The starting design, an 89-residue minibinder, laid a helix and the edge of a sheet against the target, a dihydroneopterin aldolase/epimerase domain-containing protein from Alphaproteobacteria. All structures and binding effects described here were computed, and none were measured.

Target sequence: MKSTIELCNLELDLDVGTYANGDVVPDRHVLDLTLSIDPSLVLIAEDEMERVFDYDPLIERITALAEERHYETQERFLTLILDVCADYAEIKQIALFLRKGPVSNSSGTLGIRLALNEDDLARHRARSYK

Starting design: SPLRLSQDDEGFYIYYLSLSGRLMQRFYKPTESHRVVHKLIRILRRYARLSRSPRERRIYRRMLEVIQGSNWDTEEEARELIRRLREYL

Co-folded model of the target and the binder:
């Protein structure tokens, strides 16, 4: 049995990259976030907020990270998002997809997808405490 | 309008509402004039897309047209551009 929390199409006020006059400047950054969680946090016996994963603080932290400063790369921002998600022991696996648009041809999107299974995430958590 | 622009000898200031509804203040040194224009483009495009007022959306789109038709390669060019854009707000 598998269960996930899926945050789809979260638009972020993200300030990424440096562009010259005449460049196509992306004006939209969108995040998809998929979090694997234990099914016991979905199949609850009582209708109580304490029985589920509280994702509101996670969304607030992600939004705040995007709004706090300029980042030169999308990769750095994704790394920080991964670090935030790793703070939550309930999260067993993580998939991230961050994308921007428009790009060089005035259409299309360009994005980065990162997925960590349980072993990947455990290794990441171990490195973060060094 | 929730967008305010100002400048002085120390640099450029943008005041705006973020997507989360926070009142943001950004300061840019004179050497960072490209960054202030890029930030303004992002804010204006978002506001032109999301504002519930058709009149406000037209103003933001007009400001974007002014940016597209302008040069901001140098600090002085960026200062003139910001001065022109303030007239719309």
């Amino acid at each position: 049995m598998k269960s996930t929390i899926e945050l789809c199409n979260l638009e972020l006020d993200l300030d990424v990259g440096t562009y010259a006059n005449g460049d196509v400047v992306p004006d939209r950054h969108v995040l998809d976030l998929t979090l694997s969680i234990d099914p016991s946090l979905v199949l609850i016996a009582e209708d109580e907020m304490e029985r589920v994963f509280d994702y509101d603080p996670l969304i607030e932290r992600i939004t705040a990270l995007a709004e706090e400063r300029h980042y030169e790369t999308q990769e750095r921002f994704l790394t920080l998002i991964l670090d935030v998600c790793a703070d939550y022991a309930e999260i067993k696996q993580i998939a991230l997809f961050l994308r921007k648009g428009p790009v060089s041809n005035s259409s299309g999107t360009l994005g980065i997808r990162l997925a960590l299974n349980e072993d990947d995430l455990a290794r990441h958590r171990a490195r973060s405490y060094k | 309008s929730p967008l305010r622009l100002s400048q002085d000898d120390e640099g450029f200031y943008i005041y705006y509402l973020s997507l989360s509804g926070r009142l943001m203040q950004r300061f840019y040194k004179p050497t960072e004039s490209h960054r202030v224009v890029h930030k303004l483009i992002r804010i204006l495009r978002r506001y032109a897309r999301l504002s519930r007022s058709p009149r406000e959306r037209r103003i933001y789109r007009r400001m974007l047209e002014v940016i597209q038709g302008s040069n901001w390669d140098t600090e002085e060019e960026a200062r003139e551009l910001i001065r022109r854009l303030r007239e719309y707000l």

Basic side chains along the binder's helix met the target's Glu11, Asp13, Asp15 and Asp27. The sheet and an adjoining loop gathered around target Glu67, while another binder loop reached target Asn21. Each variant carried substitutions in the binder and was compared with the parent, the best design up to that point.

The first variant, L19Y/K39N, replaced a loop leucine packed against target Glu11, Leu12 and Asp13, and a helix lysine paired with Asp13. Predicted binding was essentially unchanged. Tyr19 kept the packing and hydrogen-bonded to Glu11. Asn39 lost the salt bridge, but binder Arg42 switched from Asp15 to Asp13, perhaps compensating.

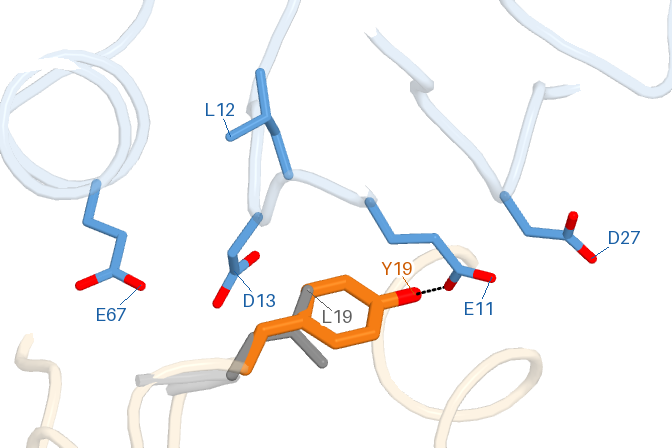
L19Y beside target Glu11, Leu12 and Asp13, with the old side chain gray, the new one orange and target residues blue. The close-ups each come from a single predicted structure, whose polar contacts are dashed; some don't hold up in repeat predictions, and the text doesn't count them.

R35H/N71T altered a helix arginine resting on target His70 and a loop asparagine with no steady partner. The computed effect was neutral. His35 packed against target Thr18 instead and Thr71 grazed Asn21, suggesting that the His70 contact was replaceable.

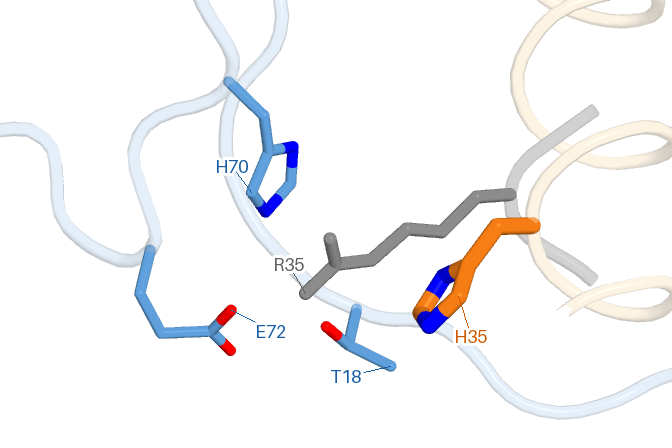
R35H with target Thr18, His70 and Glu72.

In L19R/W72N, the leucine lying along target residues 11 to 13 was exchanged together with a loop tryptophan packed on target Asn21. The predicted effect was negative, and no reliable pose emerged. Either substitution could have cost nonpolar packing.

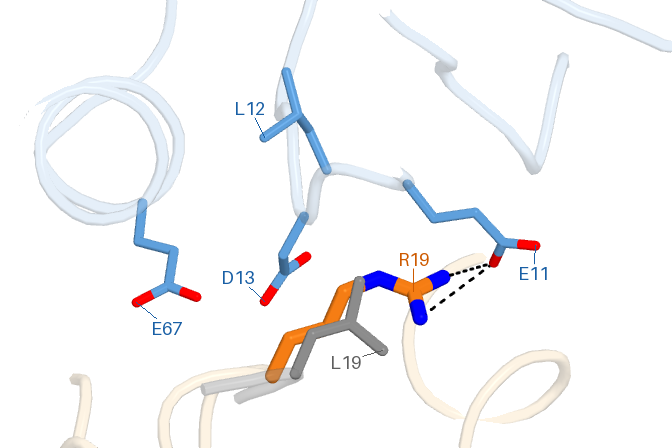
L19R with target Glu11, Leu12, Asp13 and Glu67.

K39R/R42M changed the lysine paired with target Asp13 and a helix arginine that bonded to Asp15 and the Val16 backbone. It performed much like the parent in silico. Arg39 kept the salt bridge and packed on Asp15, possibly offsetting Met42, which only brushed the target.

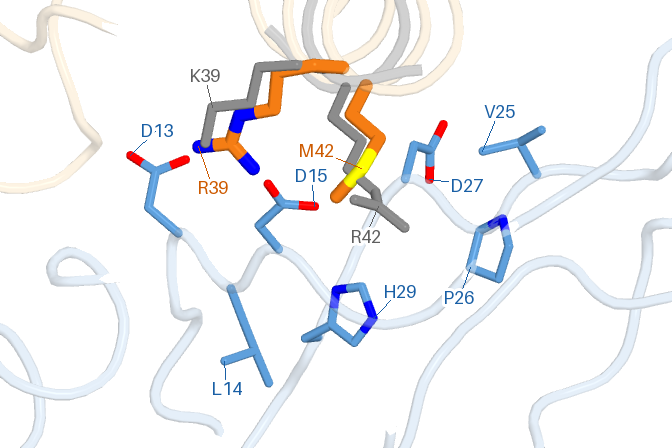
R42M and K39R among target Asp13, Asp15, Val25 and Asp27.

S18T/R46E replaced a strand serine hydrogen-bonded to target Glu67 and a helix arginine paired with Asp13. It was predicted to diminish binding and could not be placed with confidence. Glu46 may have been repelled by Asp13, although the branched threonine could also have contributed.

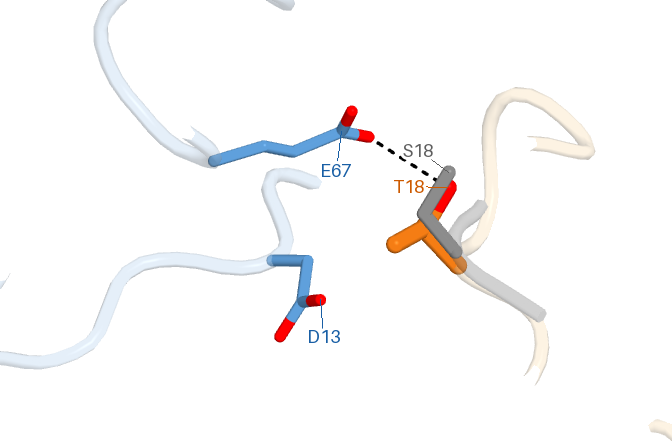
S18T with target Asp13 and Glu67.

M24R/R49Y involved a strand methionine packed on target Glu67 and a helix arginine that bridged to Glu11 while lying near the like-charged target Arg28. The pair was computed to be unfavorable. With the pose uncertain, loss of the Glu11 salt bridge was only one possible explanation.

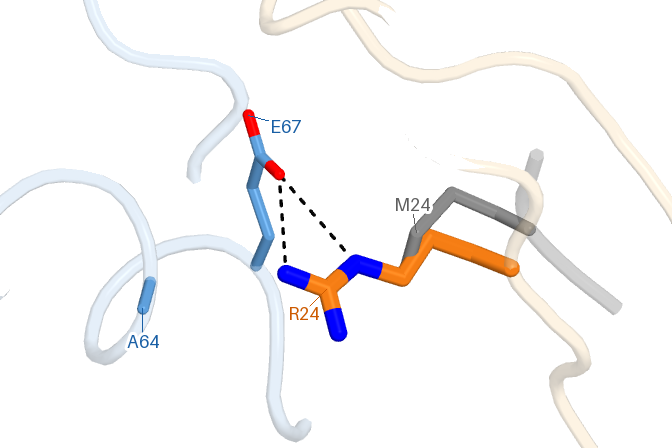
M24R near target Ala64 and Glu67.

L19F/R35A returned to the leucine beside target residues 11 to 13 and the arginine on target His70. Predicted binding stayed about level. Phe19 packed on Glu11 and Asp13, Ala35 had no steady contact, and binder Tyr16 gained a hydrogen bond to Asp13. Position 19 apparently accommodated aromatic rings.

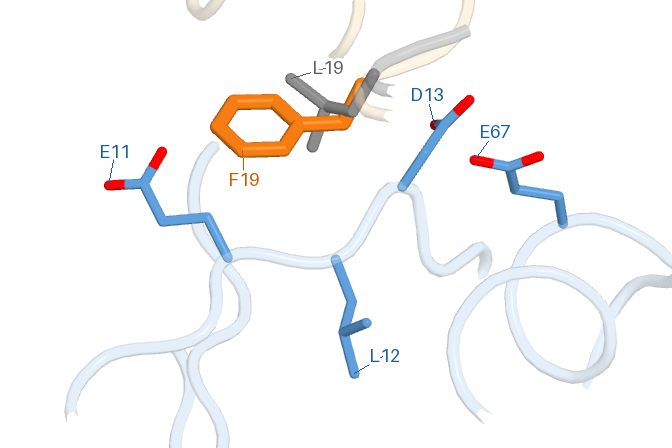
L19F against target Glu11, Leu12 and Asp13.

Y28N/H34N replaced a strand tyrosine and a helix histidine that only skimmed target Asp15 and Tyr19, respectively. The variant underperformed by a wide margin in silico and had no dependable pose. Such light contacts did not explain so large a loss.

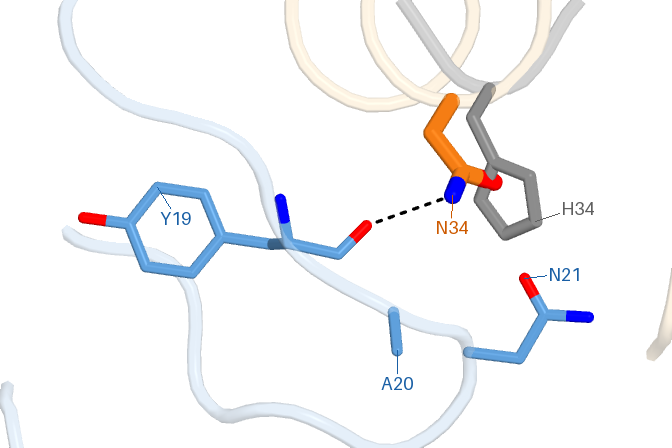
H34N near target Tyr19, Ala20 and Asn21.

S18H/R46H put histidines in place of the serine bonded to target Glu67 and the arginine paired with Asp13. The predicted effect was negative, with the binder's placement unresolved. Histidine is bulkier than serine and, unlike arginine, mostly uncharged, so either site could have suffered.

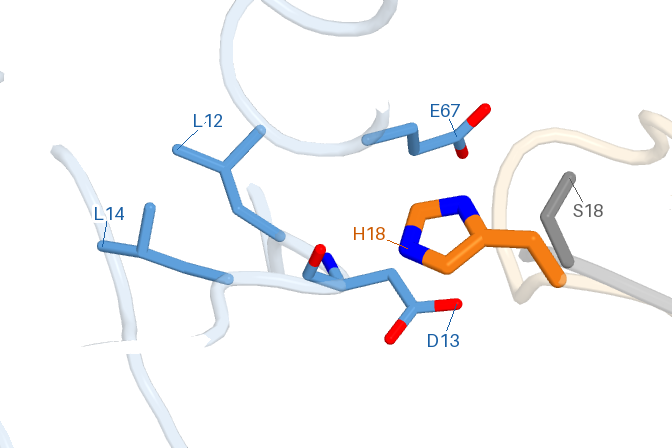
S18H laid onto the parent's pose, with target Leu12, Asp13, Leu14 and Glu67.

Y28R/R49Y exchanged the tyrosine grazing target Asp15 and the arginine bridging to Glu11. It was computed to be unfavorable and gave no trustworthy pose. Both variants containing Tyr49 had lost ground, consistent with a need for that salt bridge, though neither isolated it.

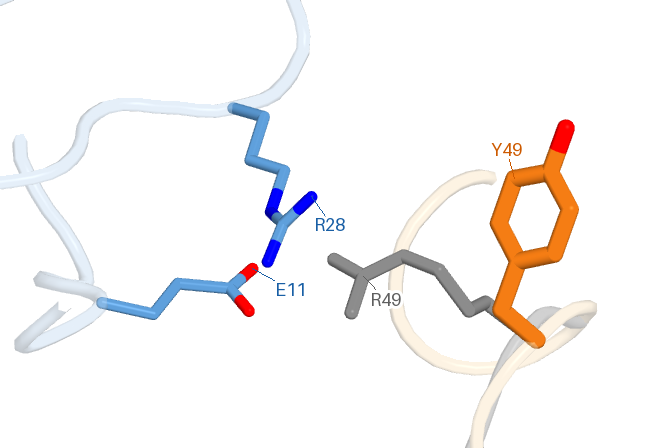
R49Y laid onto the parent's pose, with target Glu11 and Arg28.

R26H/R45M removed a strand arginine bonded to the target's Glu67 backbone and a helix arginine that engaged Asp27 and the Val25 backbone. The variant underperformed in silico, without a settled pose. Histidine lacks arginine's reach and methionine its hydrogen-bond donors, which may have loosened both sites.

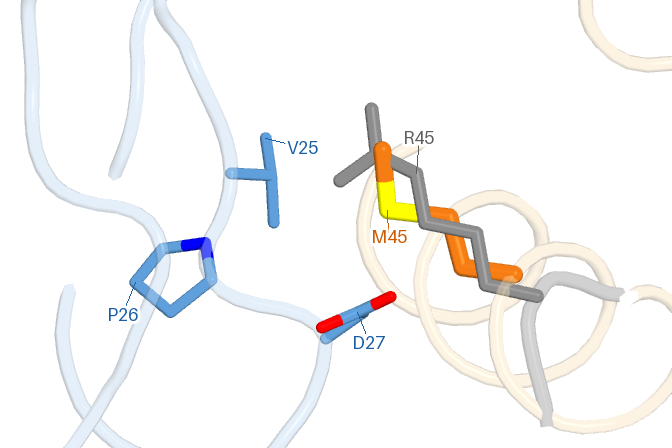
R45M beside target Val25, Pro26 and Asp27.

H38N/W72Y changed the tryptophan on target Asn21 and a helix histidine that bonded to the target's Tyr19 backbone and packed on Tyr19 and Val25. It was predicted to boost binding greatly and became the parent. Both new residues kept their predecessors' contacts. Elsewhere, binder Leu19 gained a backbone hydrogen bond to Asp13, Arg26 a salt bridge to Asp15, and Arg35 packing on Thr18, while Met24 left Glu67 and Asp73 lost its hydrogen bond to Asn21. The smaller side chains may have let the binder seat better, but their contributions could not be separated.

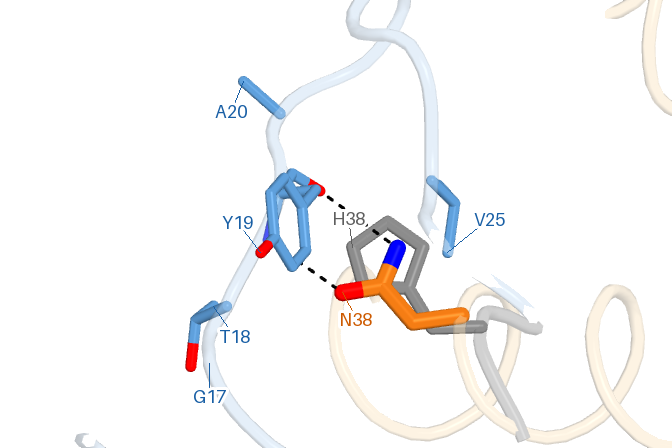
H38N with target Gly17, Thr18, Tyr19, Ala20 and Val25.

On this parent, Y28K/K39R replaced the tyrosine near target Asp15 and the lysine paired with Asp13. The predicted effect was negative. Lys28 merely brushed target His70, and Arg39 moved to Asp15, which binder Arg26 no longer bridged. The arginines may have competed here, although K39R had been tolerated in an earlier combination.

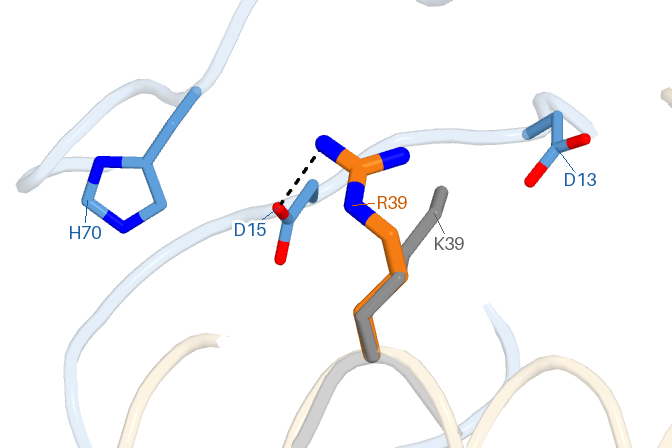
K39R with target Asp13, Asp15 and His70.

R42L/S70Y changed a loop serine grazing target Asn21 and an arginine that now bridged to Asp15, bonded to the Val16 and Pro26 backbones, and packed on Val25 and Asp27. The computed effect was strongly unfavorable. Leu42 only packed on Asp15, and Tyr70 added little. The lost polar network was a likely cause, though the earlier parent had tolerated Met42 alongside Arg39.

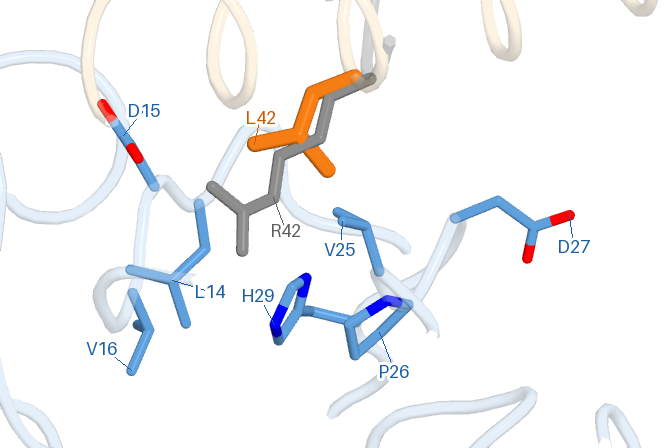
R42L among target Asp15, Val16, Val25, Pro26 and Asp27.

Y28N/R45N replaced the tyrosine skimming target Asp15 and the arginine holding Asp27 and the Val25 backbone. It underperformed the parent in silico. Asn28 had no steady partner, and Asn45 hydrogen-bonded to Asp27 without supplying a charge. Binder Arg35 and Arg49 formed new salt bridges while Arg22 and Arg26 lost theirs, suggesting a less suitable rearrangement.

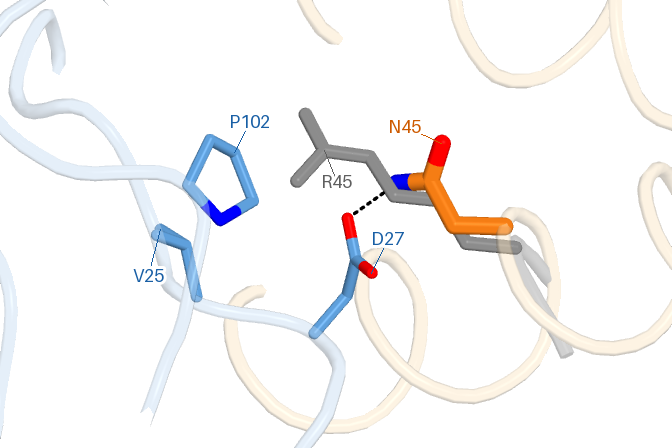
R45N with target Val25, Asp27 and Pro102.

R22D/D73H altered a strand arginine paired with target Glu67 and a loop aspartate packed on Asn21. It was predicted to diminish binding. His73 kept the packing, but Asp22 placed a negative charge beside Glu67, and binder Ser20 lost its backbone bond to that residue. Repulsion was the plausible reason.

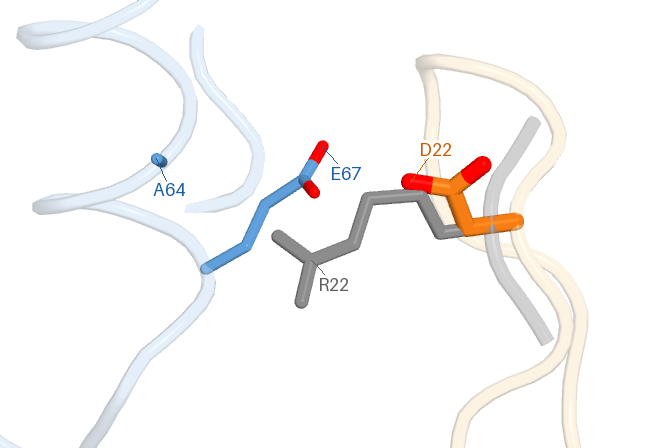
R22D near target Ala64 and Glu67.

H34F/D73N exchanged the histidine, now packed on target Tyr19 and Ala20, and the aspartate against Asn21. The variant outperformed the parent in silico and replaced it. Phe34 spread across target residues 18 to 21. Asn73 and the binder's Tyr72 backbone hydrogen-bonded to Asn21, while binder Asn71 ceased to. Broader packing and a neutral amide may both have suited this uncharged stretch.

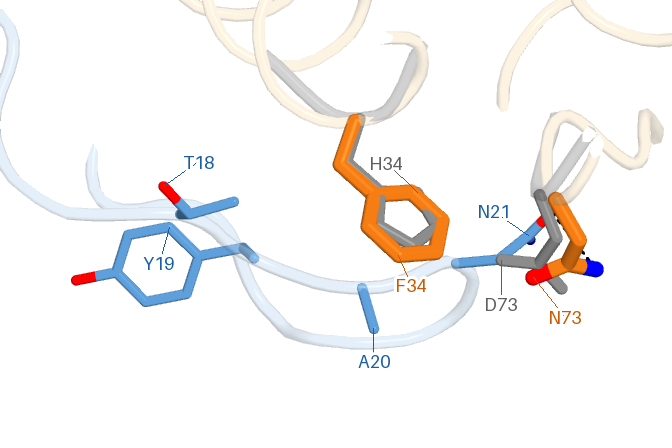
H34F and D73N against target Thr18, Tyr19, Ala20 and Asn21.

F34L/T74S replaced the phenylalanine covering that stretch and a loop threonine with no steady contact. The predicted effect was neutral, so the parent was retained. Leu34 packed only on target Thr18 and Ala20, Ser74 made no lasting contact, and Asn73 lost its hydrogen bond. New bonds from binder Tyr28 to Asp15, and from Arg35 to target Thr18 and Glu72, may have compensated.

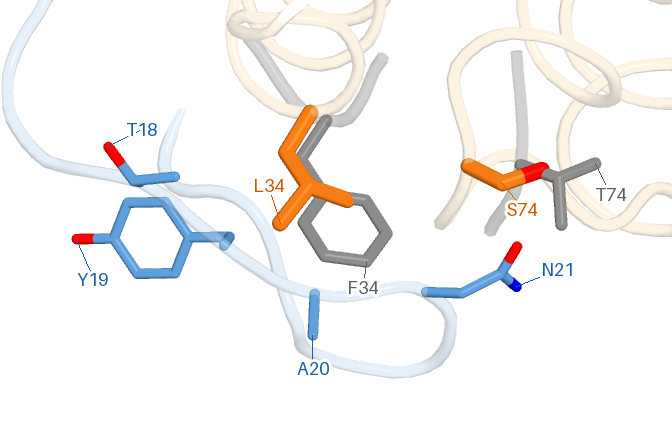
F34L and T74S with target Thr18, Tyr19, Ala20 and Asn21.

The best design thus carried H34F/H38N/W72Y/D73N. It had a confidently modelled interface and far outperformed the starting design in silico.

Final design: SPLRLSQDDEGFYIYYLSLSGRLMQRFYKPTESFRVVNKLIRILRRYARLSRSPRERRIYRRMLEVIQGSNYNTEEEARELIRRLREYL

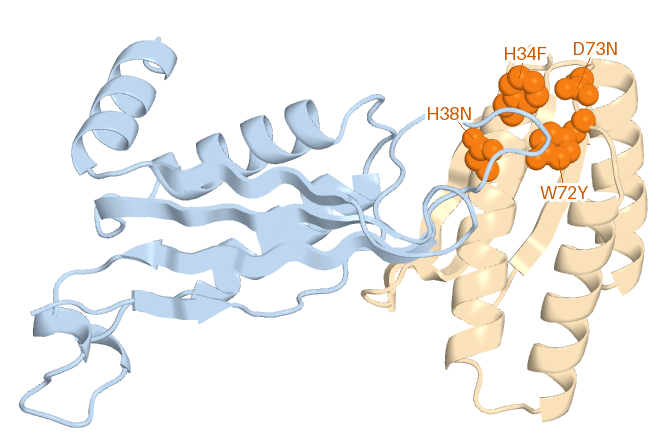
The final complex, with the target pale blue, the binder pale orange and the substituted side chains as orange spheres.

Overall, the predictions favored a basic helix face against the target's acidic residues: binder Lys39 and Arg46 at Asp13, Arg42 at Asp15, Arg45 at Asp27 and Arg49 at Glu11. Long arginine side chains also reached the target backbone, as Arg26 did at Glu67 while bridging to Asp15. Small hydroxyl side chains at binder positions 18 and 20 hydrogen-bonded to Glu67, and position 19 accepted leucine or an aromatic residue.

Both predicted gains came from substitutions facing the target's loop from Thr18 to Asn21. This region favored a hydrophobic residue at binder position 34, asparagines at 38 and 73, and tyrosine at 72, whereas position 35 was permissive. The predictions argued against acidic residues facing Asp13 or Glu67, against removing the helix's positive charges without compensation, and against replacing binder Tyr28 despite its light contact. Because substitutions were always paired, these preferences remained inferences about individual positions.